Mutating a helical minibinder against an ASCH domain-containing protein

The target, an ASCH domain-containing protein or one domain of it, has the sequence: MKCLSVSQPYADLIIQGKKTVELRTWNTKFRGEFLVHAPLVIKTEVCKKLGIDKESLRTGVIIGRAELYDVKVYNTAKELKSDYSKHLASSEFLDHKYGFLLKNPKELRVPIPYKGSLGIF

The starting binder, 67 residues long, has the sequence: ATKEDLEFFKDLLYFFFYQMKKNKKFDYKDYMSILKKVAKSVFGDSVSKEEVEKFIERFIRKNLAAA

Modelled complex:
């Protein structure tokens, strides 16, 4: 089982099934189930834009799992914008060419405290 | 507890075992403490604390003795 750190509020959005594409500047050959880890950092401007109360967000914890089944390559800003409803990412991610396609999110009943690491670990 | 829950719990046992082995000296008390929290997260109240402890002890004996 692998793990991926996703900054809040995006980690919660993944586990709720609202965010089905996770944007990265790097590609991966990994496919399968992975643990969703929310690090300590919260993207406050994203919370404001999406109307999310940052005080409600869990951090420093594994919150659930999901499945990475494919990676989509975005070659233009127009392509990226067309999938906004799937990635929910702000304009700061315009140069993120790789969309990790996610399915089968499952939330843990109780979050598990854990320090994250970079990449898929 | 479903079969899916048990398989997921085993995956988490392996995940935390390898993370502890990779990054620092393995400590049985710390591992057991983490796994009790993991069991509560996966099963909630669907299994007793005794059943969870017996399962974790069997897993540790089977897998750590092989390591």

The site combines the target's strand residues C3, E33, L35, I62 and R65 with loop residues M1, K106, L108 to Y114, and F121. The binder meets it with its first two helices. Every structure here is computed, and every gain, loss or tie is an estimate rather than a measurement. Each step mutates the baseline, the best design so far, and is compared with it.

The first step combines E4D and F15L in helix 1. E4 forms salt bridges with target R65 and K106, while F15 rests against target C3, L35, Y114 and F121. Compared with the baseline, the variant shows a large predicted loss of affinity and is discarded. No reliable binding mode emerges. Shorter reach, reduced hydrophobic bulk or both could be responsible.

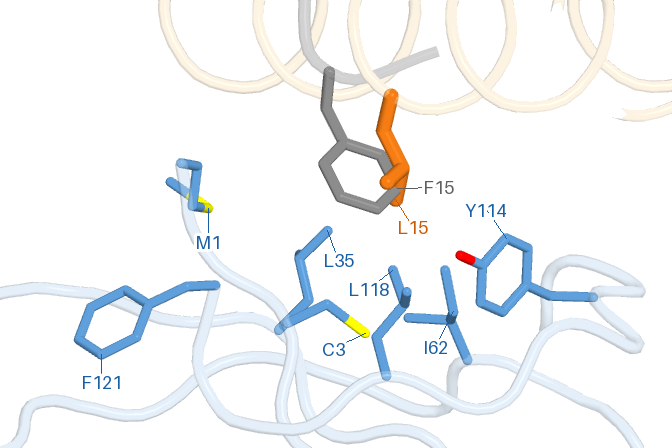
F15L near target C3, L35, Y114 and F121, with the old side chain gray, the new one orange and target residues blue. Dashes in these pictures mark polar contacts in a single prediction; only those that persist from model to model count as bonds in the text.

Next, Q19R replaces a helix 1 glutamine that lies against target Y114 and hydrogen-bonds to it. In a word, the prediction is neutral, and Q19 stays. The arginine bonds to the backbone of target F121 instead, apparently an even trade.

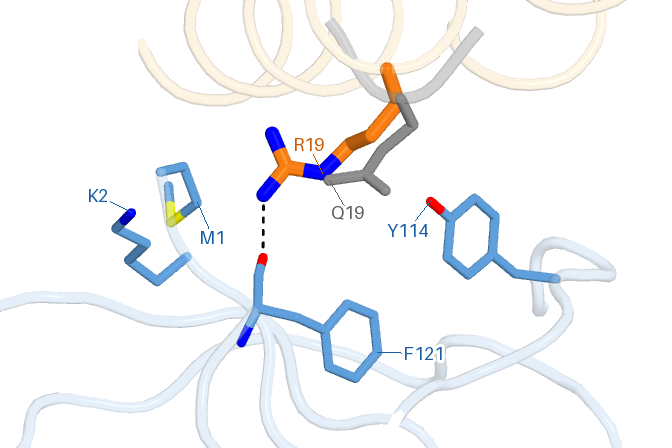
Q19R with target Y114 and F121.

K37I changes a helix 2 lysine that has no lasting contact with the target. The variant is predicted to bind more strongly, and it becomes the baseline. The isoleucine lies on target I112 and P113, a nonpolar stretch that plausibly welcomes a branched hydrocarbon. Binder F16 also reaches target I62, and binder K40 reaches target V110.

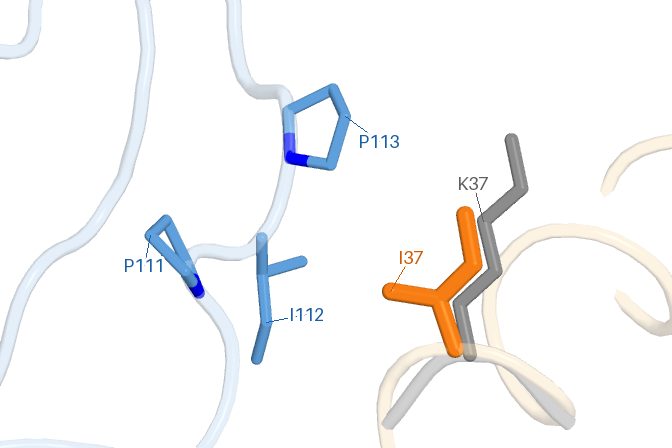
K37I beside target P111, I112 and P113.

F8K replaces a helix 1 ring that sits among target M1, L35, R65 and L108. Modelling suggests that it severely hinders recognition, so F8 is retained. The complex can no longer be placed with confidence, probably because lysine gives up the ring's packing and brings positive charge near target R65 and K106.

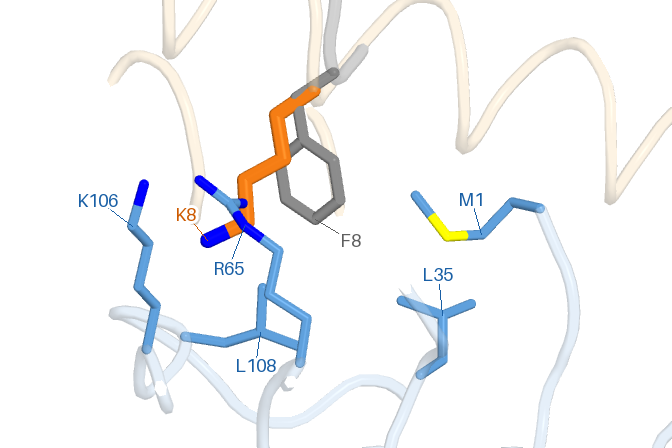
F8K, laid onto the earlier design's pose, with target M1, L35, R65, K106 and L108.

Y18E alters a helix 1 position with no consistent target contact. Predicted affinity is maintained, and the baseline stands. The glutamate finds no partner either, and the loss of binder F16's contact with target I62 carries no evident cost.

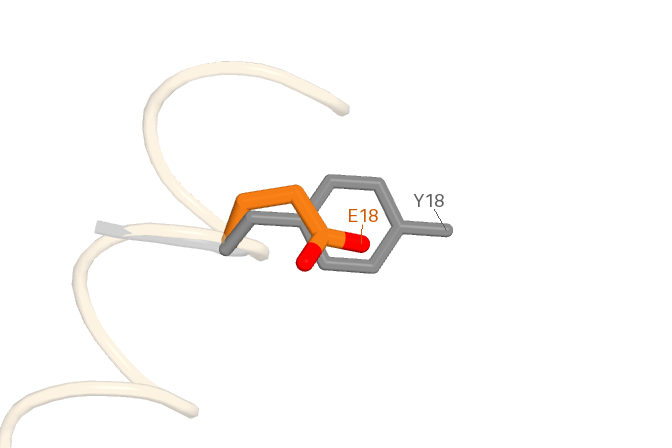
Y18E, with no target residue close enough to draw.

S41G removes a helix 2 side chain. The serine lies against target V110 and I112 and hydrogen-bonds with R109 and the V110 backbone. The computed consequence for complex formation is a gain, and G41 is adopted. Glycine makes backbone-to-backbone hydrogen bonds with both R109 and V110, and binder D5 gains a salt bridge to target R109. Losing the side chain may let the two backbones fit more closely, outweighing the packing that binder I37 loses on target I112 and P113, and binder F8 on target M1.

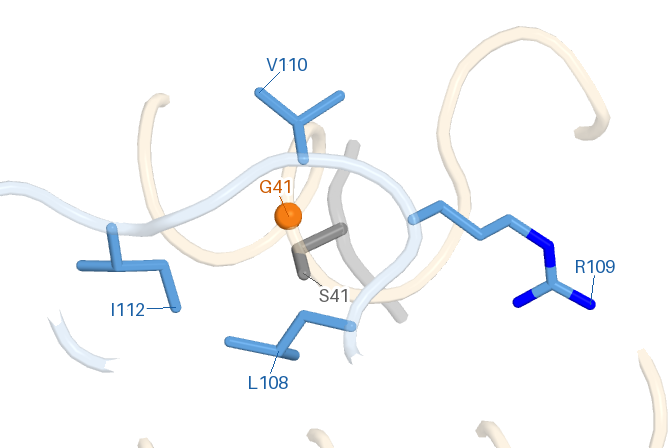
S41G along target L108, R109, V110 and I112.

V52I enlarges a helix 3 residue that does not engage the target. Relative to the baseline, the binder shows essentially no change in predicted affinity, and the mutation is set aside. Isoleucine likewise stays out of the interface.

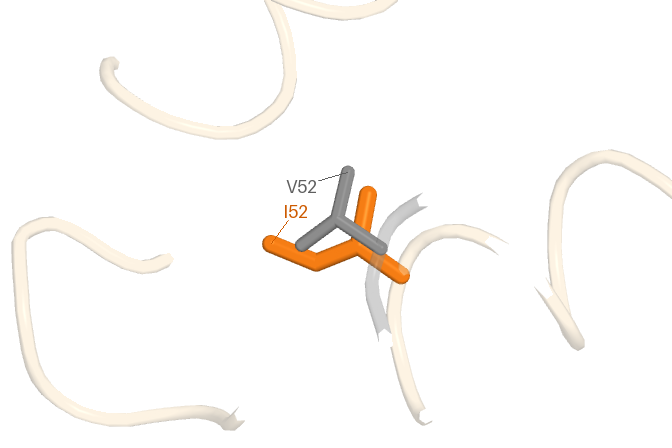
V52I, with no target residue near enough to show.

L12F puts a ring where a helix 1 leucine meets target L35. The short verdict on predicted binding is much worse, and L12 remains. No convincing complex is found, which suggests that the space between binder F8 and F15 cannot take a larger, more rigid side chain.

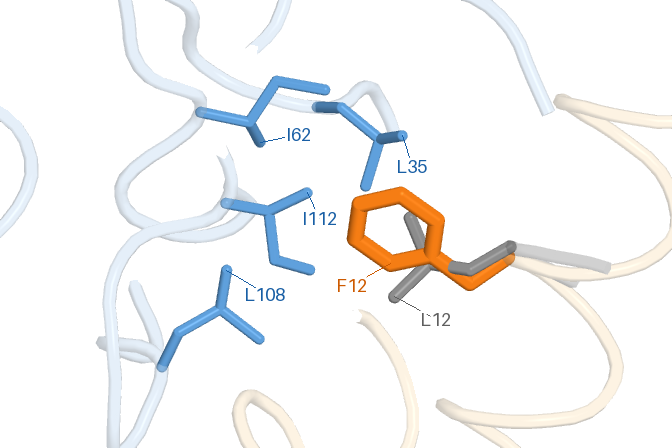
L12F with target L35, I62, L108 and I112.

D5E lengthens a helix 1 acid that now forms salt bridges with target K106 and R109. The variant is expected to bind on par with the baseline and is not kept. Glutamate holds only R109, while binder F8 regains target M1. Either acid seems to suit this basic edge.

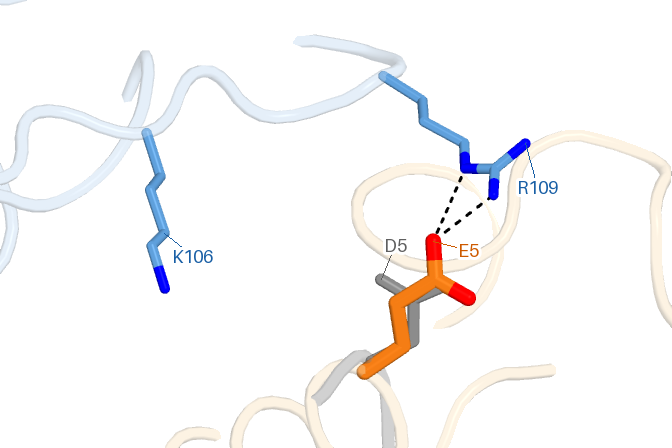
D5E with target K106 and R109.

L6F changes a helix 1 leucine that makes no regular contact with the target. The model suggests enhanced recognition, and F6 joins the baseline. The ring does not touch the target either. Binder F8 returns to target M1 and binder F16 leaves target I112, so a shift in the helix is possible, but the contacts do not explain the gain.

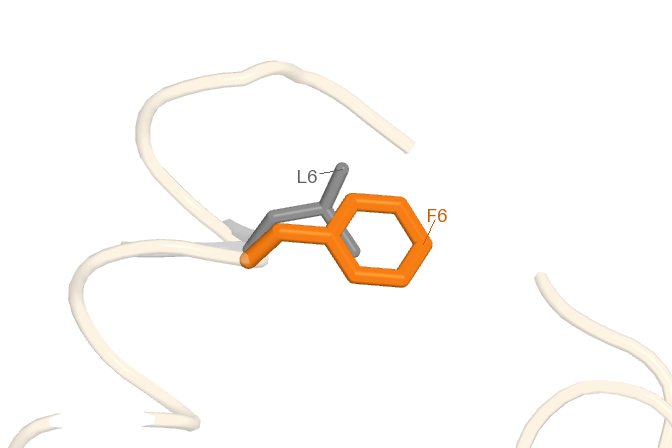
L6F, with no target residue within drawing range.

F16I replaces a helix 1 ring resting on target Y114. Computed affinity falls sharply, and F16 is preserved. Isoleucine keeps no stable hold on the target, presumably being too short to span the distance that the ring covers.

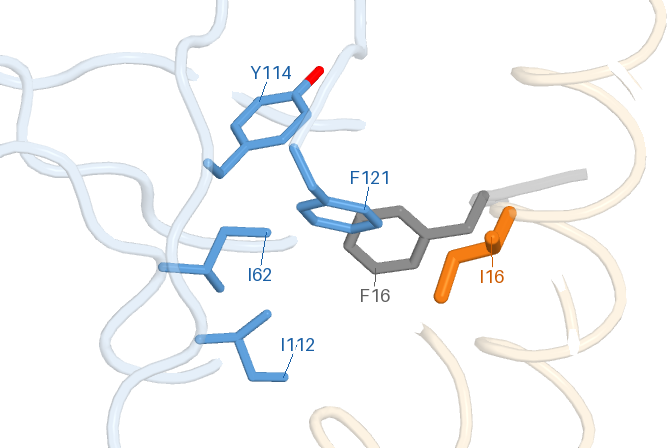
F16I with target I62, I112, Y114 and F121.

The next step pairs L12I with E51D. L12 contacts target L35, whereas E51, in helix 3, has no target partner. The predicted effect on complex formation is a loss, and neither is kept. I12 touches both L35 and I112 of the target, and D51 remains uninvolved. Binder F16 regains target I112, and binder F8 trades target M1 for K106. Isoleucine's branching may disturb the fit, though both replacements are also poorer helix formers, and their effects cannot be separated.

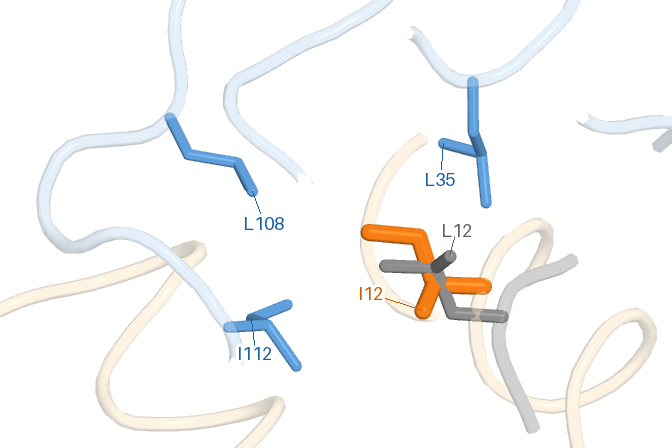
L12I with target L35, L108 and I112.

I37K restores the original lysine, at a point where I37 only grazes target I112 and P113. Against the baseline, modelled affinity is about unchanged, so I37 stays. The lysine lies on P113, probably through its hydrocarbon stem. Isoleucine's earlier advantage seems to have faded as its packing loosened after S41G.

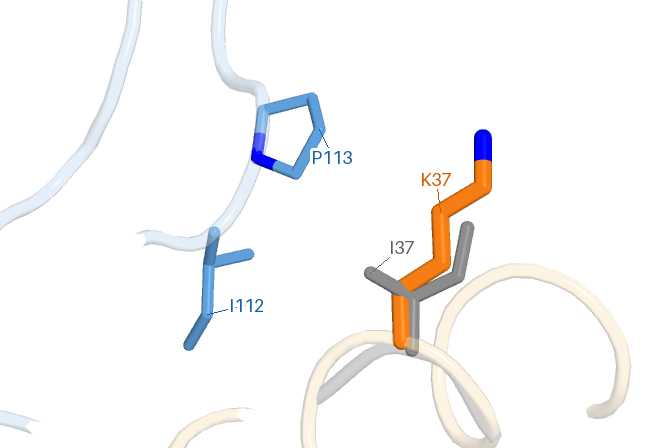
I37K beside target I112 and P113.

F59M, in helix 3, comes together with A67Q at the binder's C terminus. Neither original residue engages the target. Summed up in a word, the predicted result is worse, and both are dropped. The new residues make no target contact, but binder F8 loses target M1, and binder V38 yields target I112 to binder F16 and I37. Altered packing within the binder is conceivable, but the cause is unresolved.

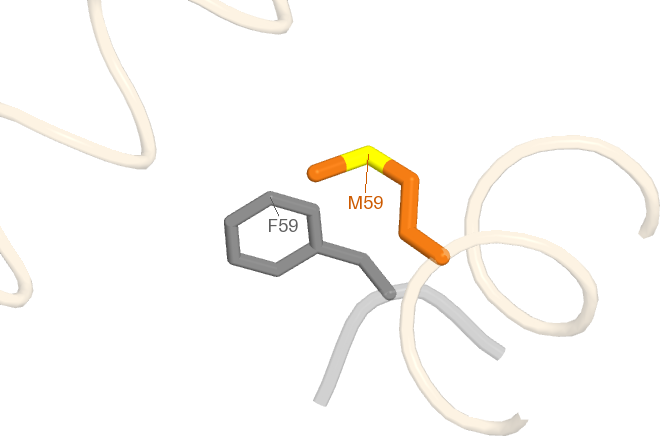
F59M, with no target residue close enough to include.

F15I replaces the ring that currently covers target C3, L35 and Y114. The variant is expected to bind far more weakly, and it is rejected. Isoleucine touches only target M1, and binder Q19 loses its hydrogen bond to target Y114. Hydrophobicity alone appears insufficient, and a need for the ring's breadth would also fit the earlier result involving F15L.

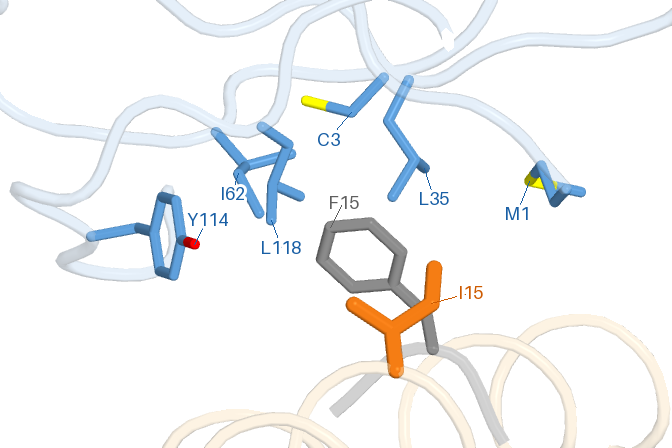
F15I with target M1, C3, L35 and Y114.

F8E introduces an acid in place of the ring lying among target M1, L35, R65 and L108. The calculations suggest that it greatly impairs recognition, and F8 again stays. Glutamate forms salt bridges with target R65 and K106, and binder D11 also pairs with R65, but binder E4 loses that partner and the packing on M1, L35 and L108 disappears. Since either charge is costly here, the missing nonpolar surface is the likely explanation.

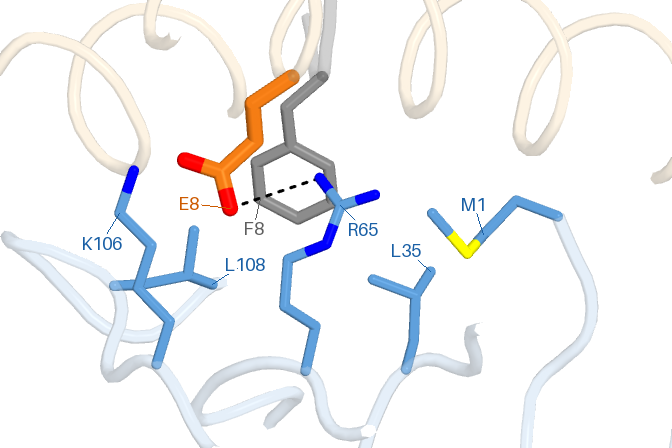
F8E with target M1, L35, R65, K106 and L108.

Q19R is now applied to the current baseline, in which Q19 still hydrogen-bonds to target Y114. This time predicted affinity decreases, and glutamine is kept. Arginine again switches to the backbone of target F121, but binder F8 also loses target M1 and binder V38 loses target I112. These losses may explain why a previously even trade is now unfavorable, despite binder D5 regaining target K106 and binder F16 regaining I112.

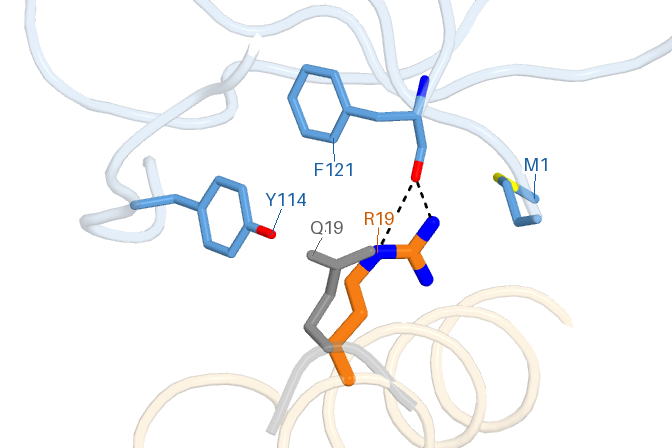
Q19R with target M1, Y114 and F121.

S46E, in the loop after helix 2, is combined with V52I in helix 3. Neither S46 nor V52 has a steady partner on the target. The modelled consequence for complex formation is a gain, and both are carried forward. E46 lies against target R109 and forms a salt bridge with it, while I52 remains outside the interface. Binder F15 and Q19 also gain contact with target F121. The salt bridge is the likelier cause, since V52I alone was neutral on an earlier baseline, but S46E is never tested separately.

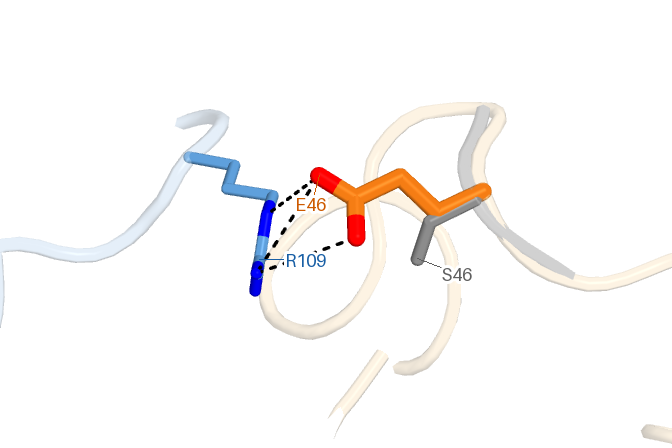
S46E with target R109.

The best design carries L6F, K37I, S41G, S46E and V52I. It is predicted to bind far better than the starting binder, with a confidently modelled interface. Its sequence is: ATKEDFEFFKDLLYFFFYQMKKNKKFDYKDYMSILKIVAKGVFGDEVSKEEIEKFIERFIRKNLAAA

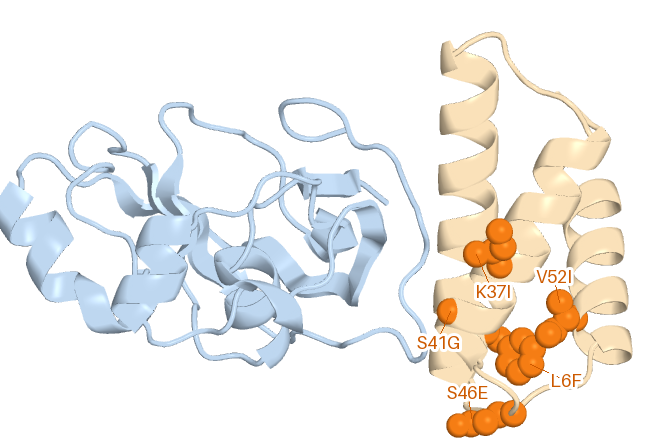
The final complex, with the target pale blue, the binder pale orange and side chains that differ from the start as orange spheres.

The predictions favor a hydrophobic face on helix 1 with closely matched shapes. It consists of F8 on target M1, L35, R65 and L108, L12 on target L35, F15 across target C3, L35, Y114 and F121, and F16 on target Y114. Beside them, Q19 hydrogen-bonds to target Y114 and the F121 backbone. On helix 2, the models prefer glycine at 41 against the backbone of target R109 and V110, flanked by V38 on target I112 and K40 on target V110. Acids suit the basic rim, with E4 facing target K106, and D5 and E46 facing target R109. F6 helps for unclear reasons, while the benefit of I37 depends on its surroundings.

The predictions argue against either charge at binder position 8, a ring at 12, isoleucine in place of the rings at 15 and 16, and arginine at 19. They favor salt bridges added around the hydrophobic center, provided its packing stays intact.